Scientist: The target is the HS6-type ribosomal protein (S12/L30/L7a) from Clostridium.

Target sequence: MEKDKFLKFLGLVKKSGRLKEGYNKCEETIKAGNSELVIISVDASLNTKDKFNTYASRFHTEIIEHFTKEELGTALGRPEINILCITDKNMSKKLLELWQKKI

Starting nanobody, numbered sequentially: QVQLQESGGGLVQAGGSLRLSCAASGRLSRFPAVGWYRQAPGKERELVATIIGFGFPSYADSVRGRFTIARDNAKNTVYLQMNSLNPEDTAVYYCNAARFLRGSTSMIDYWGQGTQVTVSS

The two are predicted to dock like this:
């Protein structure tokens, strides 16, 4: 896994203004049909994971669950974060490519 | 380290066009993200356009379809083509370049001093 490349690109997505951060903003974005990719930490509660997996299925949005809340947070200049949404199709495709190449 | 210097600002009538340039004193290729921000009087600085590498441009909704960002690493220059300008585009425009700190996912930003764009009605 080249976690470093994935997490660095995630930080660039934030810099470009195409990253929504946190439960409420991500829920709003997914329900509006504006989310291209969801990232959820392994540390999120079971209820939160179930809810966002349901949203991802309903809105045909890809979801990634692999990183700790601290790994995600540090990449974004925060101590931690559990839920992220990417709103750009091409940036989401790049993140998915980086994820798939790391298997 | 890089120093950024904007140029190309000025006074233009509504509907007009301007092209901003940002000259970098060092290798712009070391910066995965470059962009343009603006700050109007009494407002906070806002993102206008970014580009990650060469293939991932992003624009604020208020400028989408009117503005185009480009980077030319050979000339160490970032451009912002601004078309169909309206008075709401009046602001100081700042060039930005961002790179990662060594061994980290943390980034550092470098800023130009800004160039004034004034759009008269």
């Amino acid at each position: 896994m080249e976690k470093d490349k994935f997490l660095k690109f995630l930080g660039l997505v934030k810099k470009s203004g195409r990253l929504k951060e946190g439960y409420n903003k991500c829920e709003e974005t997914i329900k509006a049909g504006n989310s291209e990719l969801v990232i959820i930490s392994v540390d999120a509660s079971l209820n939160t994971k179930d809810k966002f997996n349901t949203y991802a299925s309903r809105f045909h949005t890809e979801i990634i669950e692999h990183f700790t809340k601290e790994e995600l947070g540090t990449a974004l200049g925060r101590p931690e974060i559990n839920i992220l949404c990417i709103t750009d199709k091409n940036m989401s495709k790049k993140l998915l490519e980086l994820w798939q190449k790391k298997i | 380290q890089v120093q950024l210097q904007e140029s190309g600002g000025g006074l233009v009538q509504a509907g007009g066009s301007l092209r901003l340039s940002c000259a970098a004193s060092g290798r712009l290729s070391r910066f995965p993200a470059v962009g343009w921000y603006r700050q109007a009087p009494g407002k906070e600085r806002e993102l206008v356009a970014t580009i990650i590498g060469f293939g991932f441009p992003s624009y604020a909704d208020s400028v989408r379809g009117r503005f185009t960002i480009a980077r030319d690493n050979a000339k160490n220059t970032v451009y912002l083509q601004m078309n169909s300008l309206n008075p709401e585009d009046t602001a100081v425009y700042y060039c930005n370049a961002a790179r990662f700190l060594r061994g980290s996912t943390s980034m550092i930003d470098y800023w130009g001093q800004g160039t004034q764009v004034t759009v008269s009605s």

The structures and all effects on binding come from computational prediction, not from measurement.

The first mutant is R102D, in the binder's CDR3, where the arginine has no lasting contact with the target. What happens?

Colleague: It is predicted to strengthen binding and becomes the running best. The aspartate makes no lasting contact either. The target's binding surface is rich in lysine, so trading a positive charge for a negative one may help at a distance.

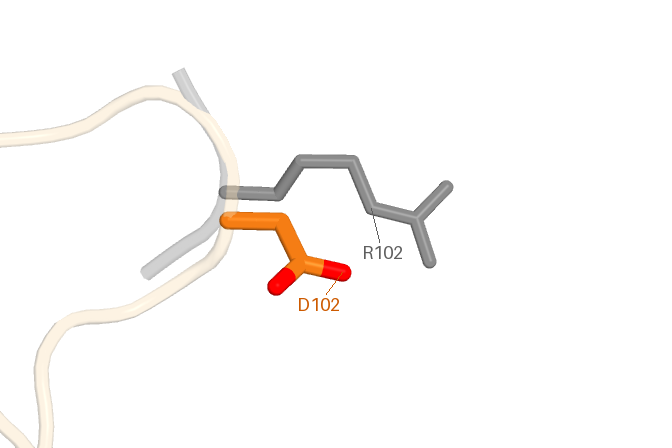
R102D, with no target residue near enough to draw; close-ups show the old side chain in gray, the new in orange and target residues in blue. Dashes in these pictures mark polar contacts in a single prediction; only those that persist from model to model count as bonds in the text.

Scientist: Keeping D102, what about F100I? This CDR3 phenylalanine rests against the target's K8 and L12.

Colleague: Predicted affinity falls sharply. Isoleucine still reaches both residues, and the binder's M107 picks up the target's G11. A branched side chain probably covers this stretch of helix less well than a flat ring.

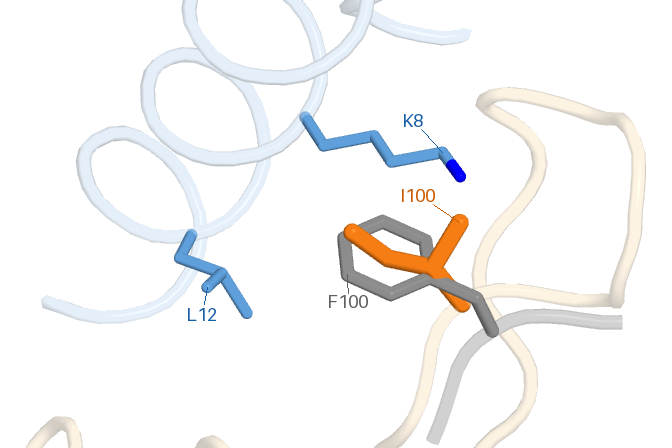
F100I beside the target's K8 and L12.

Scientist: And F100W, with a larger ring at that same K8 and L12 patch?

Colleague: That is a predicted loss, though a smaller one. Tryptophan keeps both partners, while the binder's I52 gains the target's V13 and S16, and the binder's L47 leaves S16. The ring may preserve some of the fit, with its extra bulk shifting the rest of the interface.

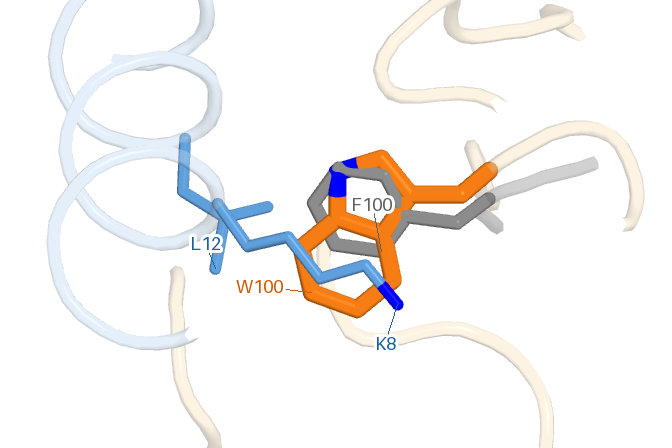
F100W with target residues K8 and L12.

Scientist: In CDR2, F56 lies against the target's F9, N90, M91 and K94. How does F56W fare?

Colleague: Predicted binding is reduced. Tryptophan touches the same residues, but despite some new packing nearby, the binder loses hydrogen bonds from Y37 to the target's K15 and from S58 to the target's S16 and R18. Accommodating the bigger ring may pull those polar pairs out of line.

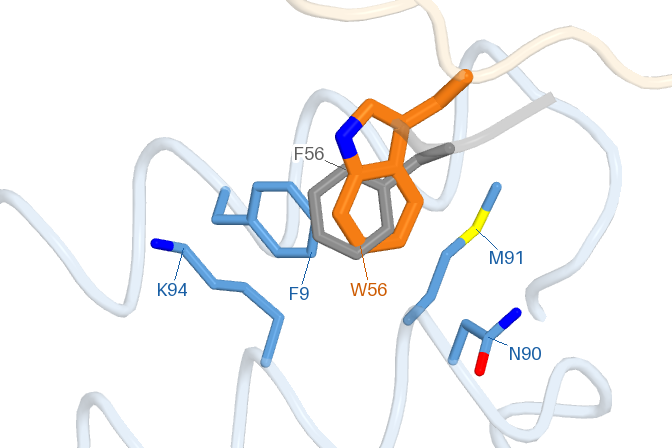
F56W among the target's F9, N90, M91 and K94.

Scientist: That CDR2 serine hydrogen-bonds to the target's R18 and the backbone of S16. What does S58N do?

Colleague: It is predicted to weaken binding considerably. Asparagine keeps a bond to R18 and presses against both residues, without the backbone bond. The position may be too tight for the longer side chain.

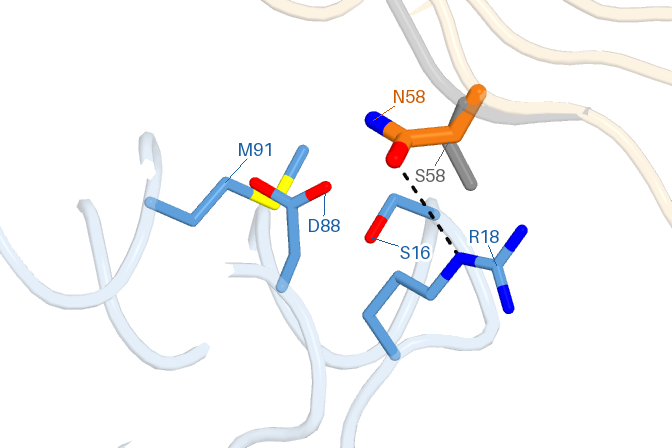
S58N near target residues S16, R18, D88 and M91.

Scientist: What if F100A takes away the ring that covers the target's K8 and L12?

Colleague: The predicted loss is large. Alanine holds no stable contact, and the binder's L47 slips off the target's S16. Together with isoleucine and tryptophan, this suggests the site wants a broad, flat surface of about phenylalanine's size.

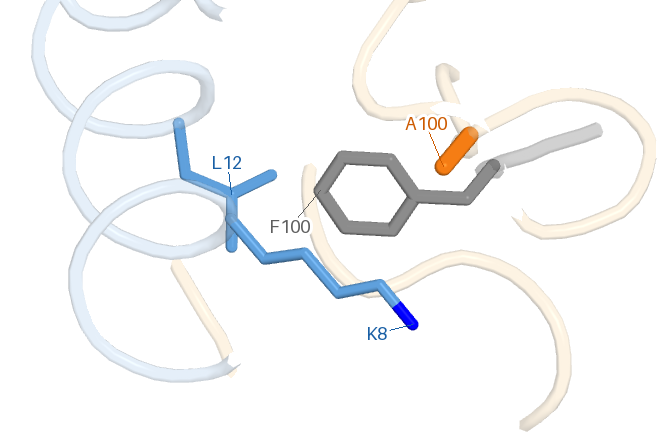
F100A alongside the target's K8 and L12.

Scientist: D109, in CDR3, forms a salt bridge with the target's K15. What follows from D109F?

Colleague: Predicted affinity drops steeply, and the binder has no reliable modelled placement, so I can't describe new contacts. In the starting design, the binder's Y37 and N96 also bond to that lysine. Phenylalanine presumably puts a bulky, nonpolar group where the lysine needs a countercharge.

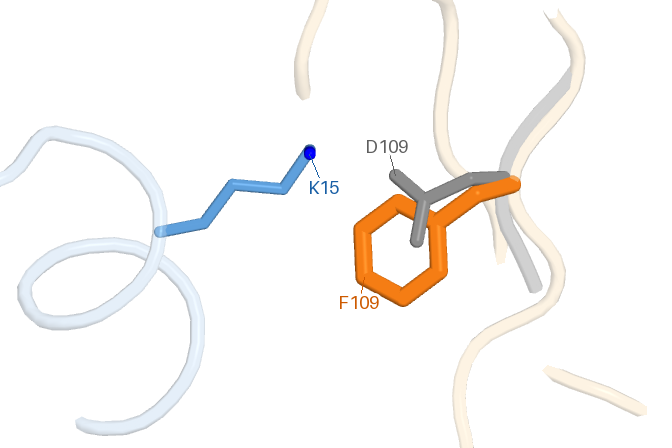
D109F and the target's K15, with the mutant overlaid on the earlier design's pose.

Scientist: Next is F56V+G103Y. F56 sits against the target's F9, N90, M91 and K94, while G103 in CDR3 has no regular partner.

Colleague: Together they greatly reduce predicted binding. Valine only grazes M91, and the tyrosine finds no lasting contact. The binder's S58 also loses its hydrogen bonds, and its L47 leaves the target's S16. Removing the ring is a plausible cause, but replacing a flexible glycine could matter too, and this mutant can't separate them.

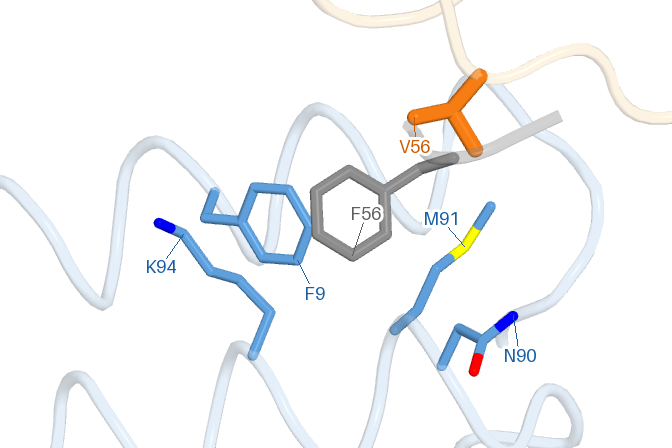
The F56V mutation with target residues F9, N90, M91 and K94.

Scientist: The binder's I52, in CDR2, nestles against the target's F9, L12 and M91. What about I52R?

Colleague: Predicted affinity decreases a great deal, and the binder docks differently. There the arginine forms a salt bridge with the target's E36 and hydrogen bonds to the backbone of G33, S35 and F59. The original hydrophobic patch probably can't accept a charge, and the new polar contacts don't compensate.

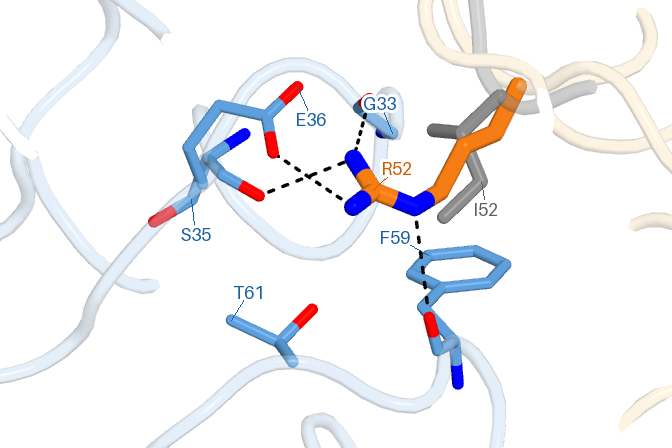
I52R with the target's G33, S35, E36, F59 and T61, the old binder overlaid on the new pose.

Scientist: Its neighbour G53 has no persistent contact with the target. How does G53L do?

Colleague: Predicted affinity rises, so the running best is now R102D+G53L. Leucine lies against the target's F9 and L12, and the binder's I52 adds a contact with the target's S16. The new side chain likely covers hydrophobic surface that glycine left open.

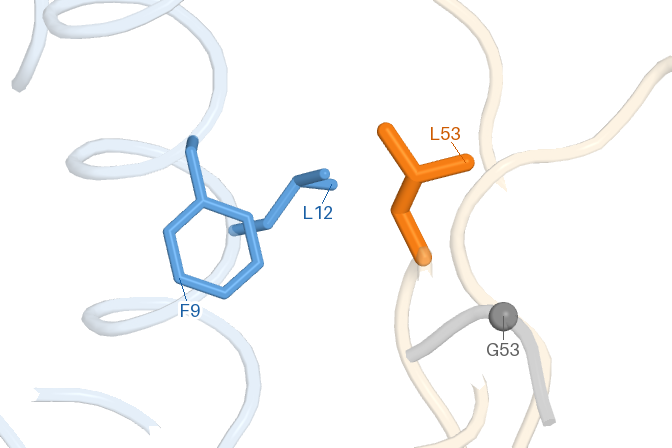
G53L next to the target's F9 and L12.

Scientist: In that design, T105 of CDR3 touches the target's A75 and hydrogen-bonds to the backbone of T74. What is the effect of T105V?

Colleague: Predicted binding is essentially unchanged, so the running best keeps threonine. Valine can't make the hydrogen bond, but it leans on the target's K8, T74 and A75. The added packing may roughly offset the lost bond.

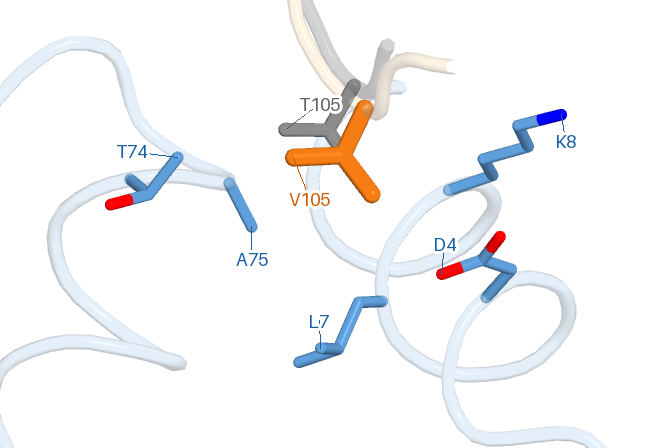
T105V among target residues D4, L7, K8, T74 and A75.

Scientist: And S58N with L53 in place? The serine still bonds to the target's R18 and the S16 backbone.

Colleague: Again there is a large predicted loss. This time asparagine keeps both bonds and also presses on R18, while the binder's L47 comes away from the target's S16. A missing hydrogen bond therefore can't explain both results, and crowding is the more consistent guess.

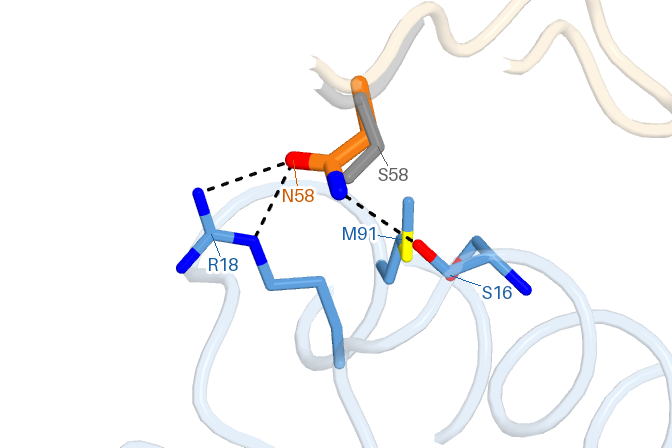
S58N with the target's S16, R18 and M91.

Scientist: M107, in CDR3, rests on the target's L12. What does M107P bring?

Colleague: It is predicted to weaken binding. Proline touches the target's K15 instead, and the binder's T105 gains the target's K8. Proline is short and restricts the backbone, so it may be unable to keep L12 covered.

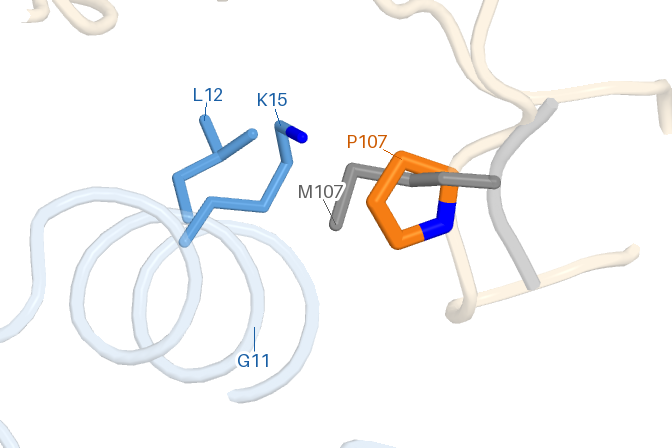
M107P near target residues G11, L12 and K15.

Scientist: How about F56R, at the ring that meets the target's F9, N90, M91 and K94?

Colleague: Predicted affinity falls. Arginine settles on none of them. The binder's T105 gains packing, but its Y37, L47 and L53 lose their contacts with the target's K15, S16 and L12, respectively. A positive charge probably suits neither the hydrophobic F9 and M91 nor the nearby K94.

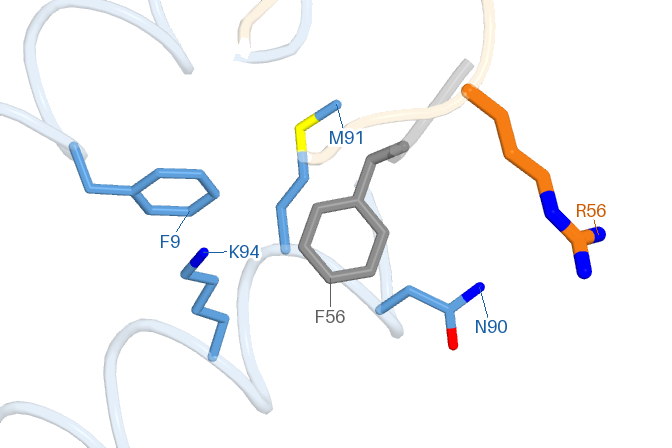
F56R with the target's F9, N90, M91 and K94.

Scientist: Now T105V+M107L. The threonine meets the target's A75 and the T74 backbone, and the methionine meets its L12.

Colleague: The pair gives a predicted gain, and both join the running best. Valine contacts the target's K8, T74 and A75, and leucine stays on L12. Since T105V alone made little difference, M107L seems to matter, by itself or with the valine. Leucine is less flexible than methionine and may fit the same spot more neatly.

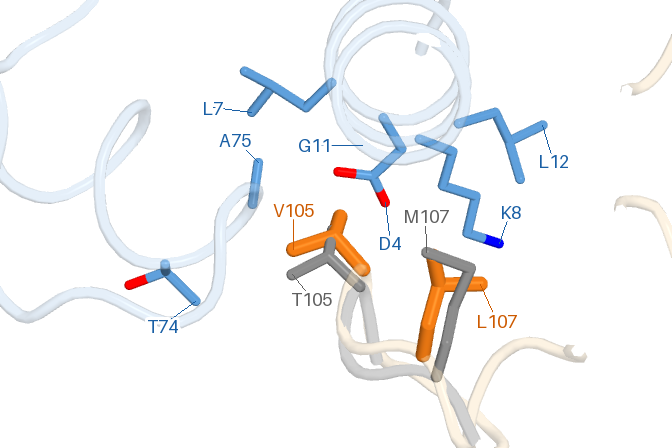
T105V+M107L with target residues D4, L7, K8, G11, L12, T74 and A75.

Scientist: L28, in CDR1, has no sustained contact with the target. What happens with L28I?

Colleague: Predicted binding is reduced. Isoleucine has none either, yet the binder's F54 loses the target's F9 and K94, and its S58 stops leaning on the target's S16. The effect looks indirect, perhaps through loop shape, and contacts at position 28 don't explain it.

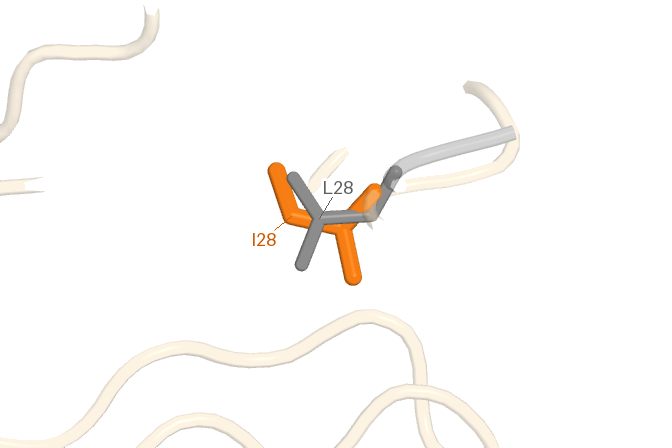
L28I, with no target residue close enough to show.

Scientist: P57, in CDR2, only brushes the target's M91. What about P57T?

Colleague: Predicted affinity increases, and this becomes the running best. Threonine has no stable contact itself, but the binder's I52, V105 and L107 gain the target's S16, L7 and K15, respectively. Removing proline may let the binder settle differently. The binder's S58 loses both hydrogen bonds here, so those appear dispensable.

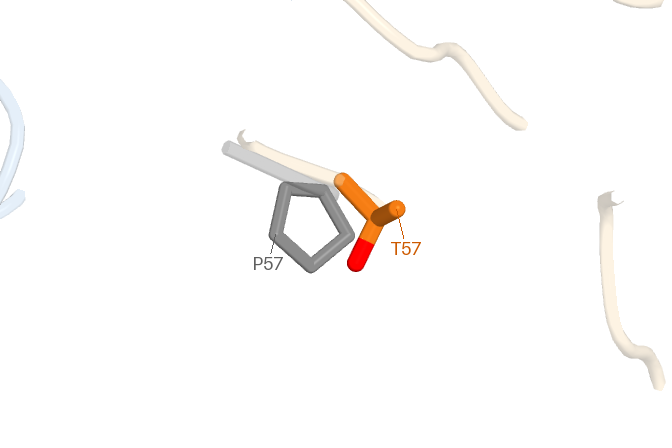
P57T, with no target residue within drawing range.

Scientist: Which design is best overall?

Colleague: The one carrying G53L+P57T+R102D+T105V+M107L. Its predicted binding is much improved over the start, and its interface is modelled with confidence.

Final sequence: QVQLQESGGGLVQAGGSLRLSCAASGRLSRFPAVGWYRQAPGKERELVATIILFGFTSYADSVRGRFTIARDNAKNTVYLQMNSLNPEDTAVYYCNAARFLDGSVSLIDYWGQGTQVTVSS

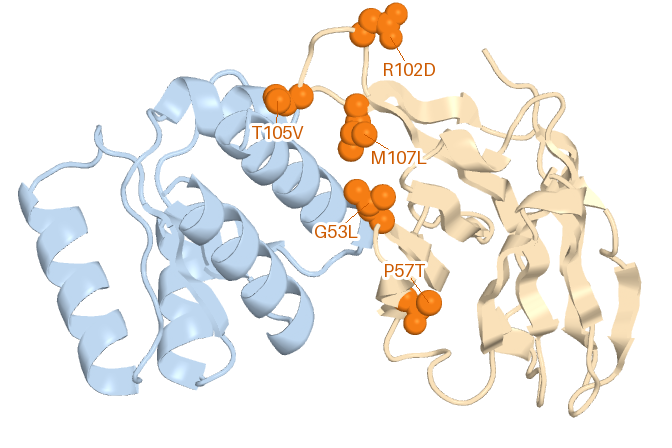
The whole final complex, with the target in pale blue, the binder in pale orange and side chains that differ from the start as orange spheres.

Scientist: So what does this target want from a binder?

Colleague: The predictions favor hydrophobic cover over the target's F9, L12 and M91. On the binder, that means aliphatic side chains at 52, 53 and 107, and phenylalanine at 56 and 100, where even tryptophan does worse. The binder's F54 adds cover on the target's F9 and K94, and V105 extends the interface to the target's L7, T74 and A75, though threonine serves about as well there with M107.

The target's K15 favors polar partners: the binder's D109 for a salt bridge, with Y37 and N96 for hydrogen bonds. Near the target's S16 and R18, binder position 58 prefers a small serine. Without touching the target directly, aspartate is favored over arginine at 102, threonine over proline at 57, and leucine over isoleucine at 28.

The predictions argue against arginine at binder positions 52 and 56, shrinking or enlarging the ring at 100, asparagine at 58, proline at 107, and replacing the charge at 109 with a hydrophobic ring.